The site on this target, a bacterial thioredoxin-like fold domain-containing protein, posed a mixed chemical problem. Its largely helical surface placed nonpolar proline, leucine and phenylalanine side chains beside tyrosines, a histidine and a lysine, so a binder had to cover hydrophobic surface without stranding polar groups.

Target sequence: MIAWESDMAKALARGKAEQKSVLVEFFSTECIGCKQMEEITFADPAVINFISDHVIPLRIPVTNAAHTSDYRVVWTPTIITMDYYGREHQRTVGFLTAEEMVGSALLGMGKVSLDYGQFSEAVIQFNTLLNGCPDCASAPEAVYLRGVARYKTSHAPSALKDIYQQLLAQYPESEWTKRAHPFTLL

Starting minibinder, 94 residues: GDFDDDDLNNPEFQPLFRIIESFPEDDQDLAEALVHQLADKLDNSDDPEEQARIKAEYRRRFRARFGNRFDGLFAFDKREIRRFYLALVRYRAQ

Predicted starting complex, target first:
Amino acid sequence: MIAWESDMAKALARGKAEQKSVLVEFFSTECIGCKQMEEITFADPAVINFISDHVIPLRIPVTNAAHTSDYRVVWTPTIITMDYYGREHQRTVGFLTAEEMVGSALLGMGKVSLDYGQFSEAVIQFNTLLNGCPDCASAPEAVYLRGVARYKTSHAPSALKDIYQQLLAQYPESEWTKRAHPFTLL
Amino acid sequence: GDFDDDDLNNPEFQPLFRIIESFPEDDQDLAEALVHQLADKLDNSDDPEEQARIKAEYRRRFRARFGNRFDGLFAFDKREIRRFYLALVRYRAQ
């Protein structure tokens, strides 16, 4: 069972103390997708173990008008991965399978790692995502950002050029492939 | 070697640093990587005509994404371009 925090300030303080991202579910009691998250995804042992090990879990009802407004939540469930200063790095709207939930959280964690200059950690997080859910909606962005993290470590132009080649081979129709196209200039 | 001066404060380099800093992060990475390749290719060439062809090619690549904002870079010789690359990496790291 996931040990959800219910207080934003306490969750952020725990995140800072433990050096962990915060995973927030904005929910409502009459939300079908929220019930599916509770009964299927958050009940999955792999998700429970991932959350226990890697993030501070926080649930906020959308009746909390201040937090709902601050994060511009307009639909439930909305699931946000944020750093321990409350800065949002990743969000999804709607039901996620266990694999998609872990994938989205890893994407957010990798973005936090990038923001903090922890490039080796970001690569590990994106690799874990790609190994666990190569067909997830989060996977093309993970390929892109992994290449950025590798570039930030090495400063090798090939790291950026490789992003486009990998995305074209694996996710040719993705918006991330279009975004990487200028790297062909390398 | 060519690293004995404070190239972070070099008045020839500073305008180019500020142009790059004004870009989205993806474009800053691309610009840095293009300068890296340019410096490497010029270092591997002893022929001035080949160096001019390399500069012309990379000027076209820079213009394709950034317009003419980096034309001043191509007035530098290969030693200055290598120094600029190294200083750019240091500038962006702070």

All structures and binding changes described here were computational predictions, not experimental observations.

The starting binder met the target mainly through helix 3, with support from Arg61 and Arg65 in helix 4. Each design was ranked against its parent, the best sequence up to that point. All edits were in the binder, and residues numbered above 94 belong to the target.

## Design 1

Engineered into the parent, p.Asp29Trp + p.Leu30Trp greatly loosened predicted binding. In helix 3, Asp29 had touched target Tyr151 and formed a salt bridge with Lys152, while Leu30 had rested against Pro182, Phe183 and Leu186. The variant could not be placed reliably. Two bulky indoles may have crowded the interface, but their effects were not separated.

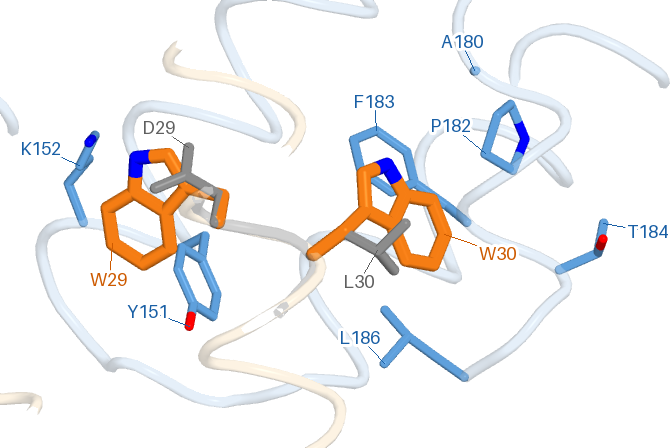
The p.Asp29Trp + p.Leu30Trp variant is overlaid on the parent's pose, with old side chains gray, new ones orange and target residues, including Tyr151, Lys152 and Phe183, blue. In every panel, a dashed line is a polar contact in that particular model; the text goes by what most predictions agree on, which may be fewer bonds.

## Design 2

The predicted consequence of p.Asn44Asp was severely weakened binding. Asn44, in helix 3, had made no stable contact with the target, yet the variant had no dependable binding geometry. The contacts did not explain the cost of this added negative charge.

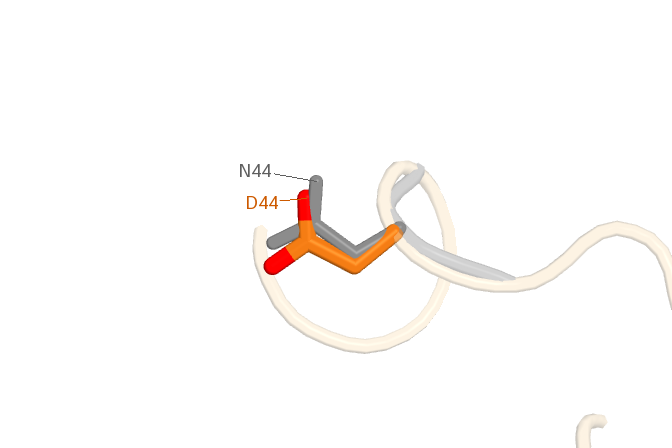
The p.Asn44Asp edit is overlaid on the parent's pose, with no target residue close enough to draw.

## Design 3

Against the target, p.Tyr85Asp was predicted to perform better than the parent, and it was carried forward. Tyr85 in helix 6 had only grazed target His155, and aspartate made no lasting contact. Binder His36 also lost its hydrogen bond to the His155 backbone, so the contacts offered no clear reason for the gain.

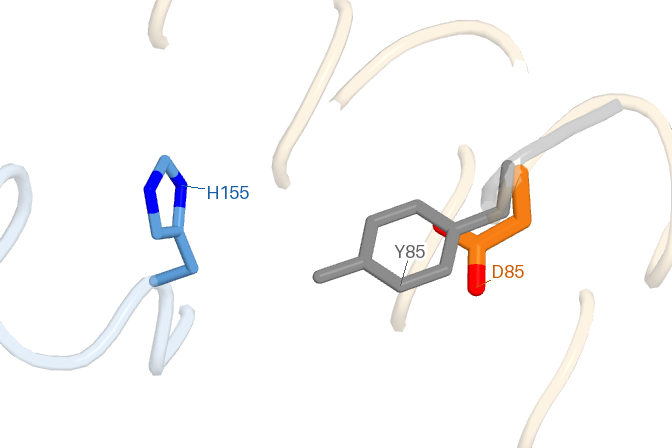
The p.Tyr85Asp edit is shown with target His155.

## Design 4

Modeling suggested that, upon p.Arg61Val, the binder retained its affinity. Arg61 in helix 4 had hydrogen-bonded to the backbone of target Leu185. Valine instead packed against that leucine, as did binder Arg65, so nonpolar contact may have offset the lost bond in this background. The edit was not kept.

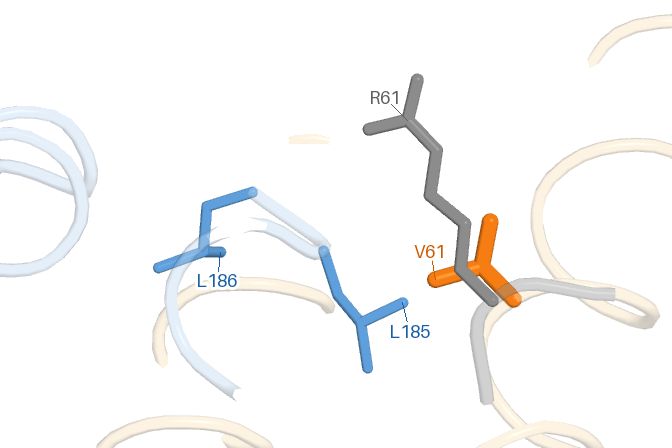
The p.Arg61Val edit is shown with target Leu185 and Leu186.

## Design 5

Introduced into the parent, p.Leu30Ile sharply loosened modeled binding. Leucine had fitted against target Pro182, Phe183 and Leu186, whereas the isoleucine variant gave no reliable complex. Isoleucine has the same size but branches closer to the backbone, suggesting that this patch was sensitive to shape as well as hydrophobicity.

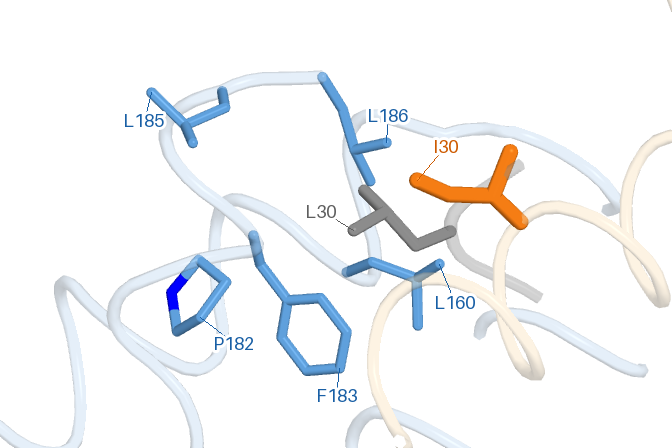
The p.Leu30Ile edit is shown with target Leu160, Pro182, Phe183, Leu185 and Leu186.

## Design 6

The computed consequence of p.Arg18Ala + p.Leu86Val was essentially preserved binding. Neither position, in helices 2 and 6 respectively, engaged the target steadily before or after. Binder Glu32 gained packing against target Tyr151, and Val89 against His155, without evident benefit. The parent was retained.

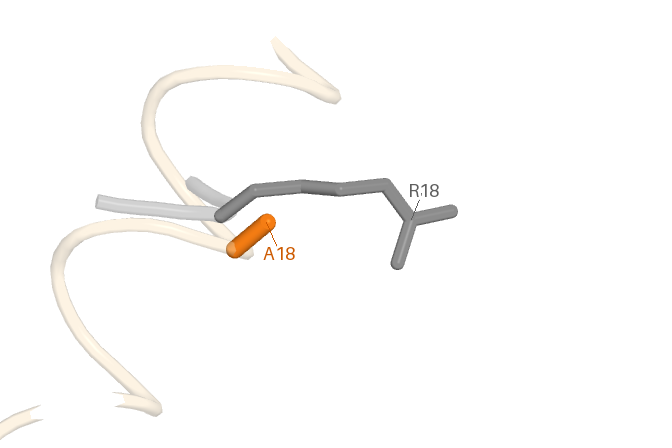
The p.Arg18Ala edit is shown, with no target residue near enough to include.

## Design 7

The p.Asp26His + p.Glu32Lys variant performed far worse than the parent in the predictions. In helix 3, Asp26 had packed against and hydrogen-bonded to target Tyr144 while pairing with Arg179, and Glu32 had hydrogen-bonded to Tyr151. The variant's placement was uncertain. Removing two carboxylates and adding a lysine plausibly suited this tyrosine-rich, partly basic surface poorly, although neither edit could be blamed alone.

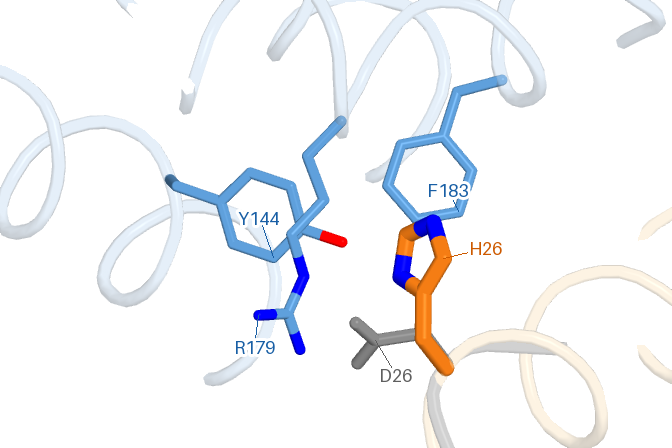
The p.Asp26His edit is overlaid on the parent's pose beside target Tyr144, Arg179 and Phe183.

## Design 8

Modeling suggested that, upon p.Glu25Leu, the binder gained affinity, and this design became the parent. Glu25 in helix 3 had formed a salt bridge with target Lys152, whereas leucine had no persistent partner. Farther along the helix, His36 gained a hydrogen bond to Tyr151 and packing against Tyr151 and His155. The benefit may therefore have been indirect, and the salt bridge appeared dispensable.

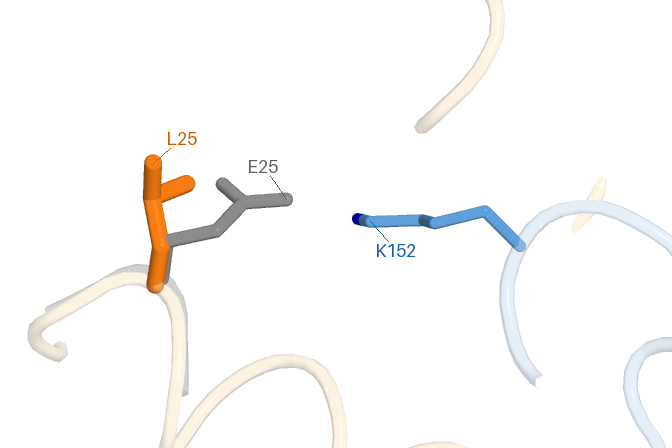
The p.Glu25Leu edit is shown with target Lys152.

## Design 9

Engineered into the new parent, p.Arg61Trp greatly loosened predicted binding. The hydrogen bond to the target Leu185 backbone gave way to a glancing contact. Binder His36 lost its new interactions with Tyr151 and His155, although Val89 reached His155. The rigid indole apparently supplied little to replace arginine's bond.

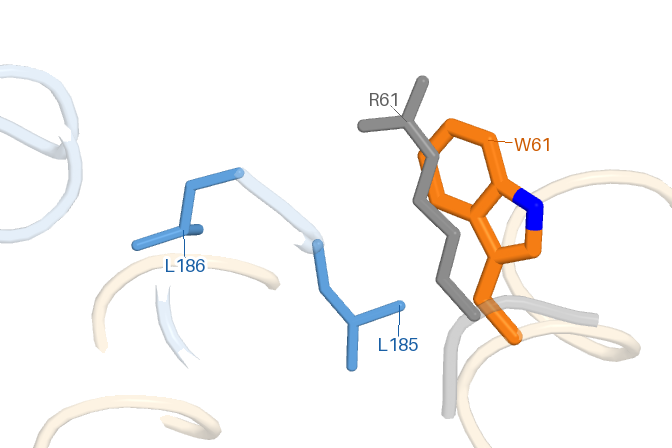
The p.Arg61Trp edit is shown with target Leu185 and Leu186.

## Design 10

The predicted consequence of p.Leu30Trp + p.Leu34Phe was much weaker binding. Trp30 kept leucine's contacts with target Phe183 and Leu186 and added Leu185, but exchanged packing against Pro182 for a hydrogen bond to its backbone. Phe34, also in helix 3, touched Leu186 as leucine had. Binder His36 again lost its Tyr151 and His155 contacts while Val89 met His155, suggesting that the larger rings together disturbed how the helix sat.

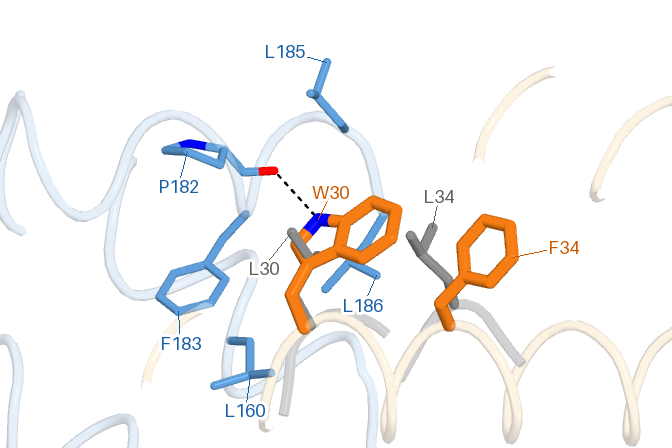
The p.Leu30Trp + p.Leu34Phe edits are shown with target Leu160, Pro182, Phe183, Leu185 and Leu186.

## Design 11

Against the target, p.Ala64Ser was predicted to perform on par with the parent. Both side chains at this helix 4 position merely brushed target Leu185, consistent with a peripheral site that tolerated a small hydroxyl group. The edit was not kept.

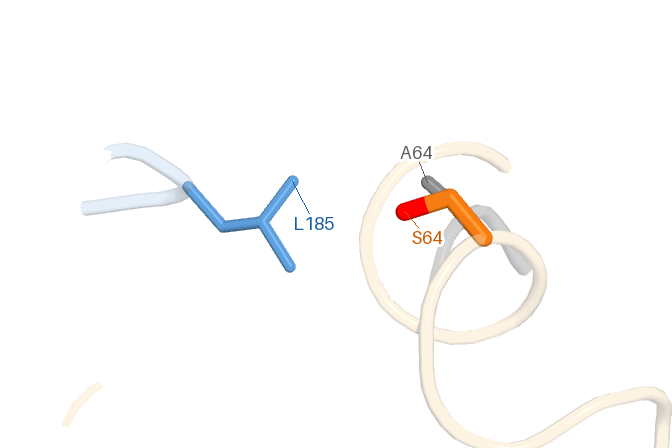
The p.Ala64Ser edit is shown with target Leu185.

## Design 12

Modeling indicated that, with p.Ile20Val + p.Asp85Tyr, the binder gained affinity, and both edits were carried forward. Position 20 in helix 2 remained without stable target contact, and the restored Tyr85 lightly touched target His155. Binder Glu32 gained a hydrogen bond to His155, and His36 left Tyr151 and bonded to the His155 backbone. Asp26 lost its salt bridge with Arg179.

Closer polar engagement of His155 may have helped, but neither edit could be credited alone. Because removing Tyr85 had been favorable in design 3, no general preference for tyrosine could be inferred.

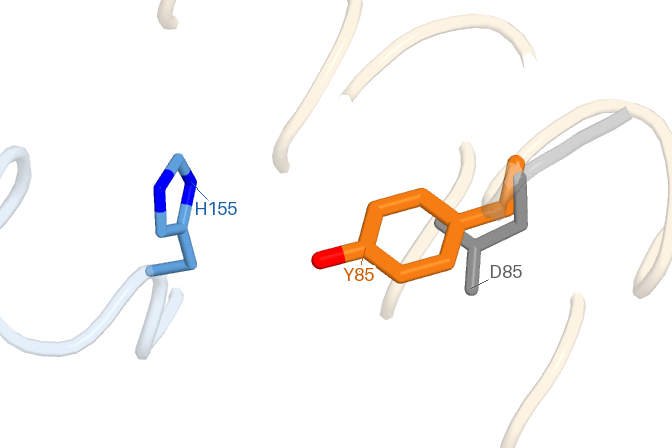
The p.Asp85Tyr edit is shown with target His155.

## Design 13

Built into this parent, p.Glu32Ala + p.Gln37Arg loosened predicted binding. Glu32 had hydrogen-bonded to target Tyr151 and His155, whereas alanine scarcely reached Tyr151. Arg37, also in helix 3, kept glutamine's packing against Pro157 and Leu186 but brought a positive charge near Lys161. Binder Ala33 lost its backbone hydrogen bond to Tyr151. Lost bonds, repulsion or both may have outweighed the contacts gained with Arg179 and Leu185.

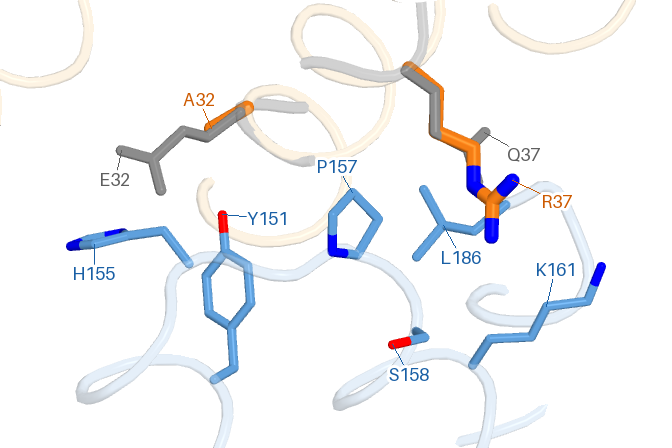
The p.Glu32Ala + p.Gln37Arg edits are shown with target residues including Tyr151, His155, Pro157 and Lys161.

## Design 14

The modeled consequence of p.His36Gly was weakened binding. Histidine had hydrogen-bonded to the target His155 backbone and lain against Pro157. Glycine did neither, although binder Asp26 regained its salt bridge with Arg179. The lost contacts probably mattered, and glycine's flexibility may also have destabilized helix 3.

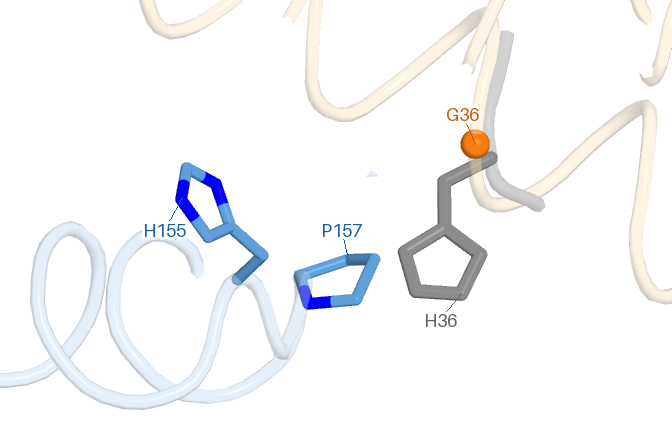
The p.His36Gly edit is shown with target His155 and Pro157.

## Design 15

Against the target, p.Leu34Val was predicted to perform worse than the parent. Valine still touched target Leu186, and binder Asp26, Asp29 and Arg61 gained interactions, so the contacts did not account for the decline. A shorter, β-branched side chain may have packed less closely or suited the helix less well.

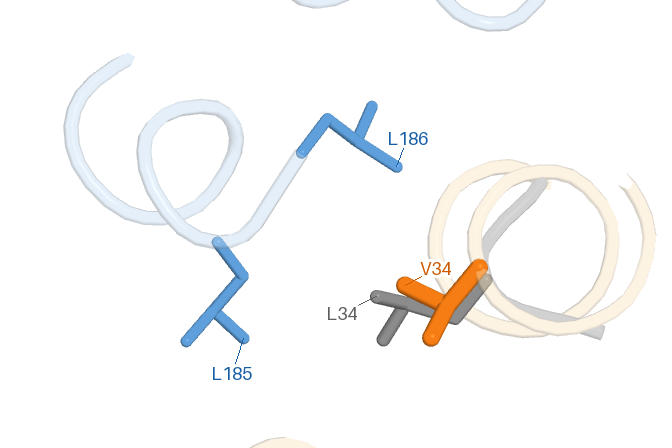
The p.Leu34Val edit is shown with target Leu185 and Leu186.

## Design 16

Modeling suggested that, upon p.Leu30Met + p.Glu32Ser, the binder lost much of its affinity. No trustworthy arrangement of the complex emerged. Flexible methionine may have fitted target Pro182, Phe183 and Leu186 less well than leucine, and serine was probably too short to reproduce glutamate's bonds to Tyr151 and His155. Their separate contributions remained unresolved.

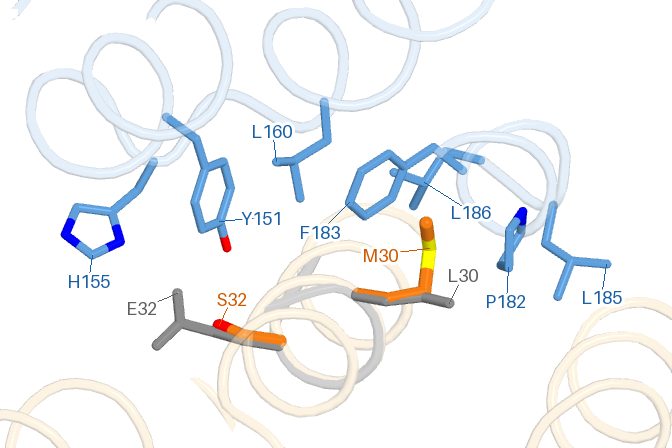
The p.Leu30Met + p.Glu32Ser variant is overlaid on the parent's pose, with target residues including Tyr151, His155, Pro182 and Phe183.

## Design 17

Introduced into the parent, p.Asp26Tyr loosened computed binding. Aspartate had both hydrogen-bonded to and packed against target Tyr144, whereas tyrosine only skimmed Tyr144 and Phe183. A compact carboxylate appeared to be a better partner for the target's phenol than another ring.

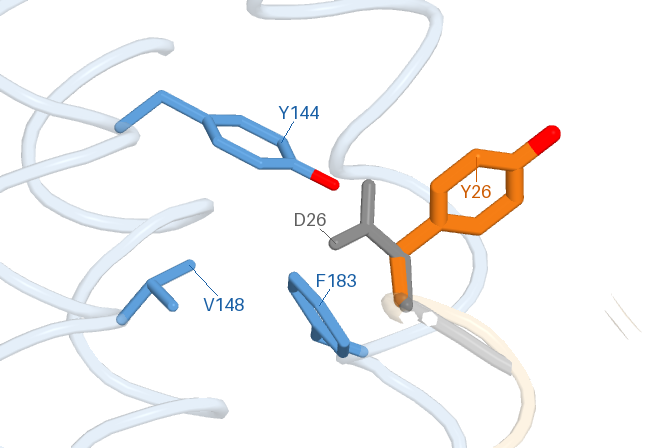
The p.Asp26Tyr edit is shown with target Tyr144, Val148 and Phe183.

## Design 18

The predicted consequence of p.Arg61Val in this parent was weakened binding. As in design 4, packing against target Leu185 replaced the hydrogen bond to its backbone. That exchange had been neutral earlier, so its cost apparently depended on the surrounding sequence in a way these contacts did not reveal.

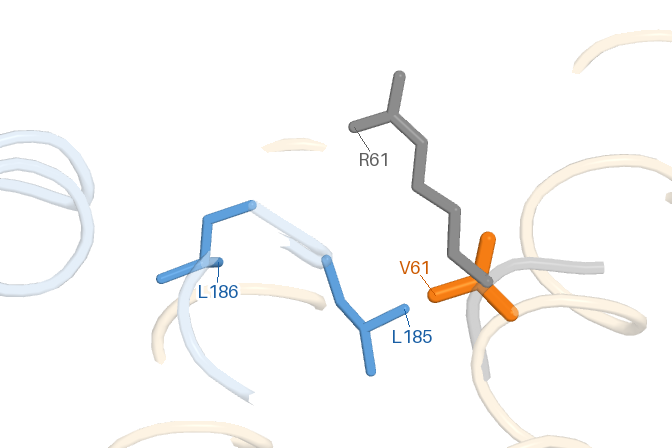
The p.Arg61Val edit is shown beside target Leu185 and Leu186.

## Final design and site preferences

Design 12 ranked highest overall, with far better predicted binding than the start and a confidently modeled interface. With Tyr85 restored, it differed from the start only by p.Ile20Val + p.Glu25Leu.

Final sequence: GDFDDDDLNNPEFQPLFRIVESFPLDDQDLAEALVHQLADKLDNSDDPEEQARIKAEYRRRFRARFGNRFDGLFAFDKREIRRFYLALVRYRAQ

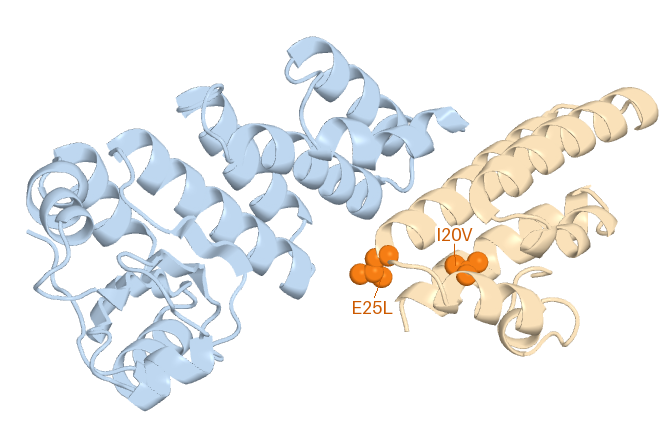
The whole final complex is shown with the target pale blue, the binder pale orange and the side chains that differ from the start as orange spheres.

The predictions favored preserving the contact face of binder helix 3, since the gains came from positions that ended up with little or no target contact. Its nonpolar part favored leucine at position 30, against target Pro182, Phe183 and Leu186, and at position 34, against Leu186. Its polar part favored a short carboxylate at 26 for Tyr144 and histidine at 36 for His155 and Pro157. Arginine at 61, bonded to the Leu185 backbone, was the most dependable choice tested at that helix 4 position.

Other binder residues had less direct support. Asp29 paired with target Lys152, Glu32 bridged Tyr151 and His155, and neutral Gln37 lay against Pro157 and Leu186, but each was edited only in combination. Small Ala33, against Tyr151, and Arg65, against Pro182, were never varied.

The predictions disfavored β-branching at 30 or 34, bulky aromatic replacements on the contact face, glycine at 36 and, for unexplained reasons, aspartate at 44. Combinations that removed the Glu32 carboxylate, including one that placed a positive charge near target Lys161, were also disfavored.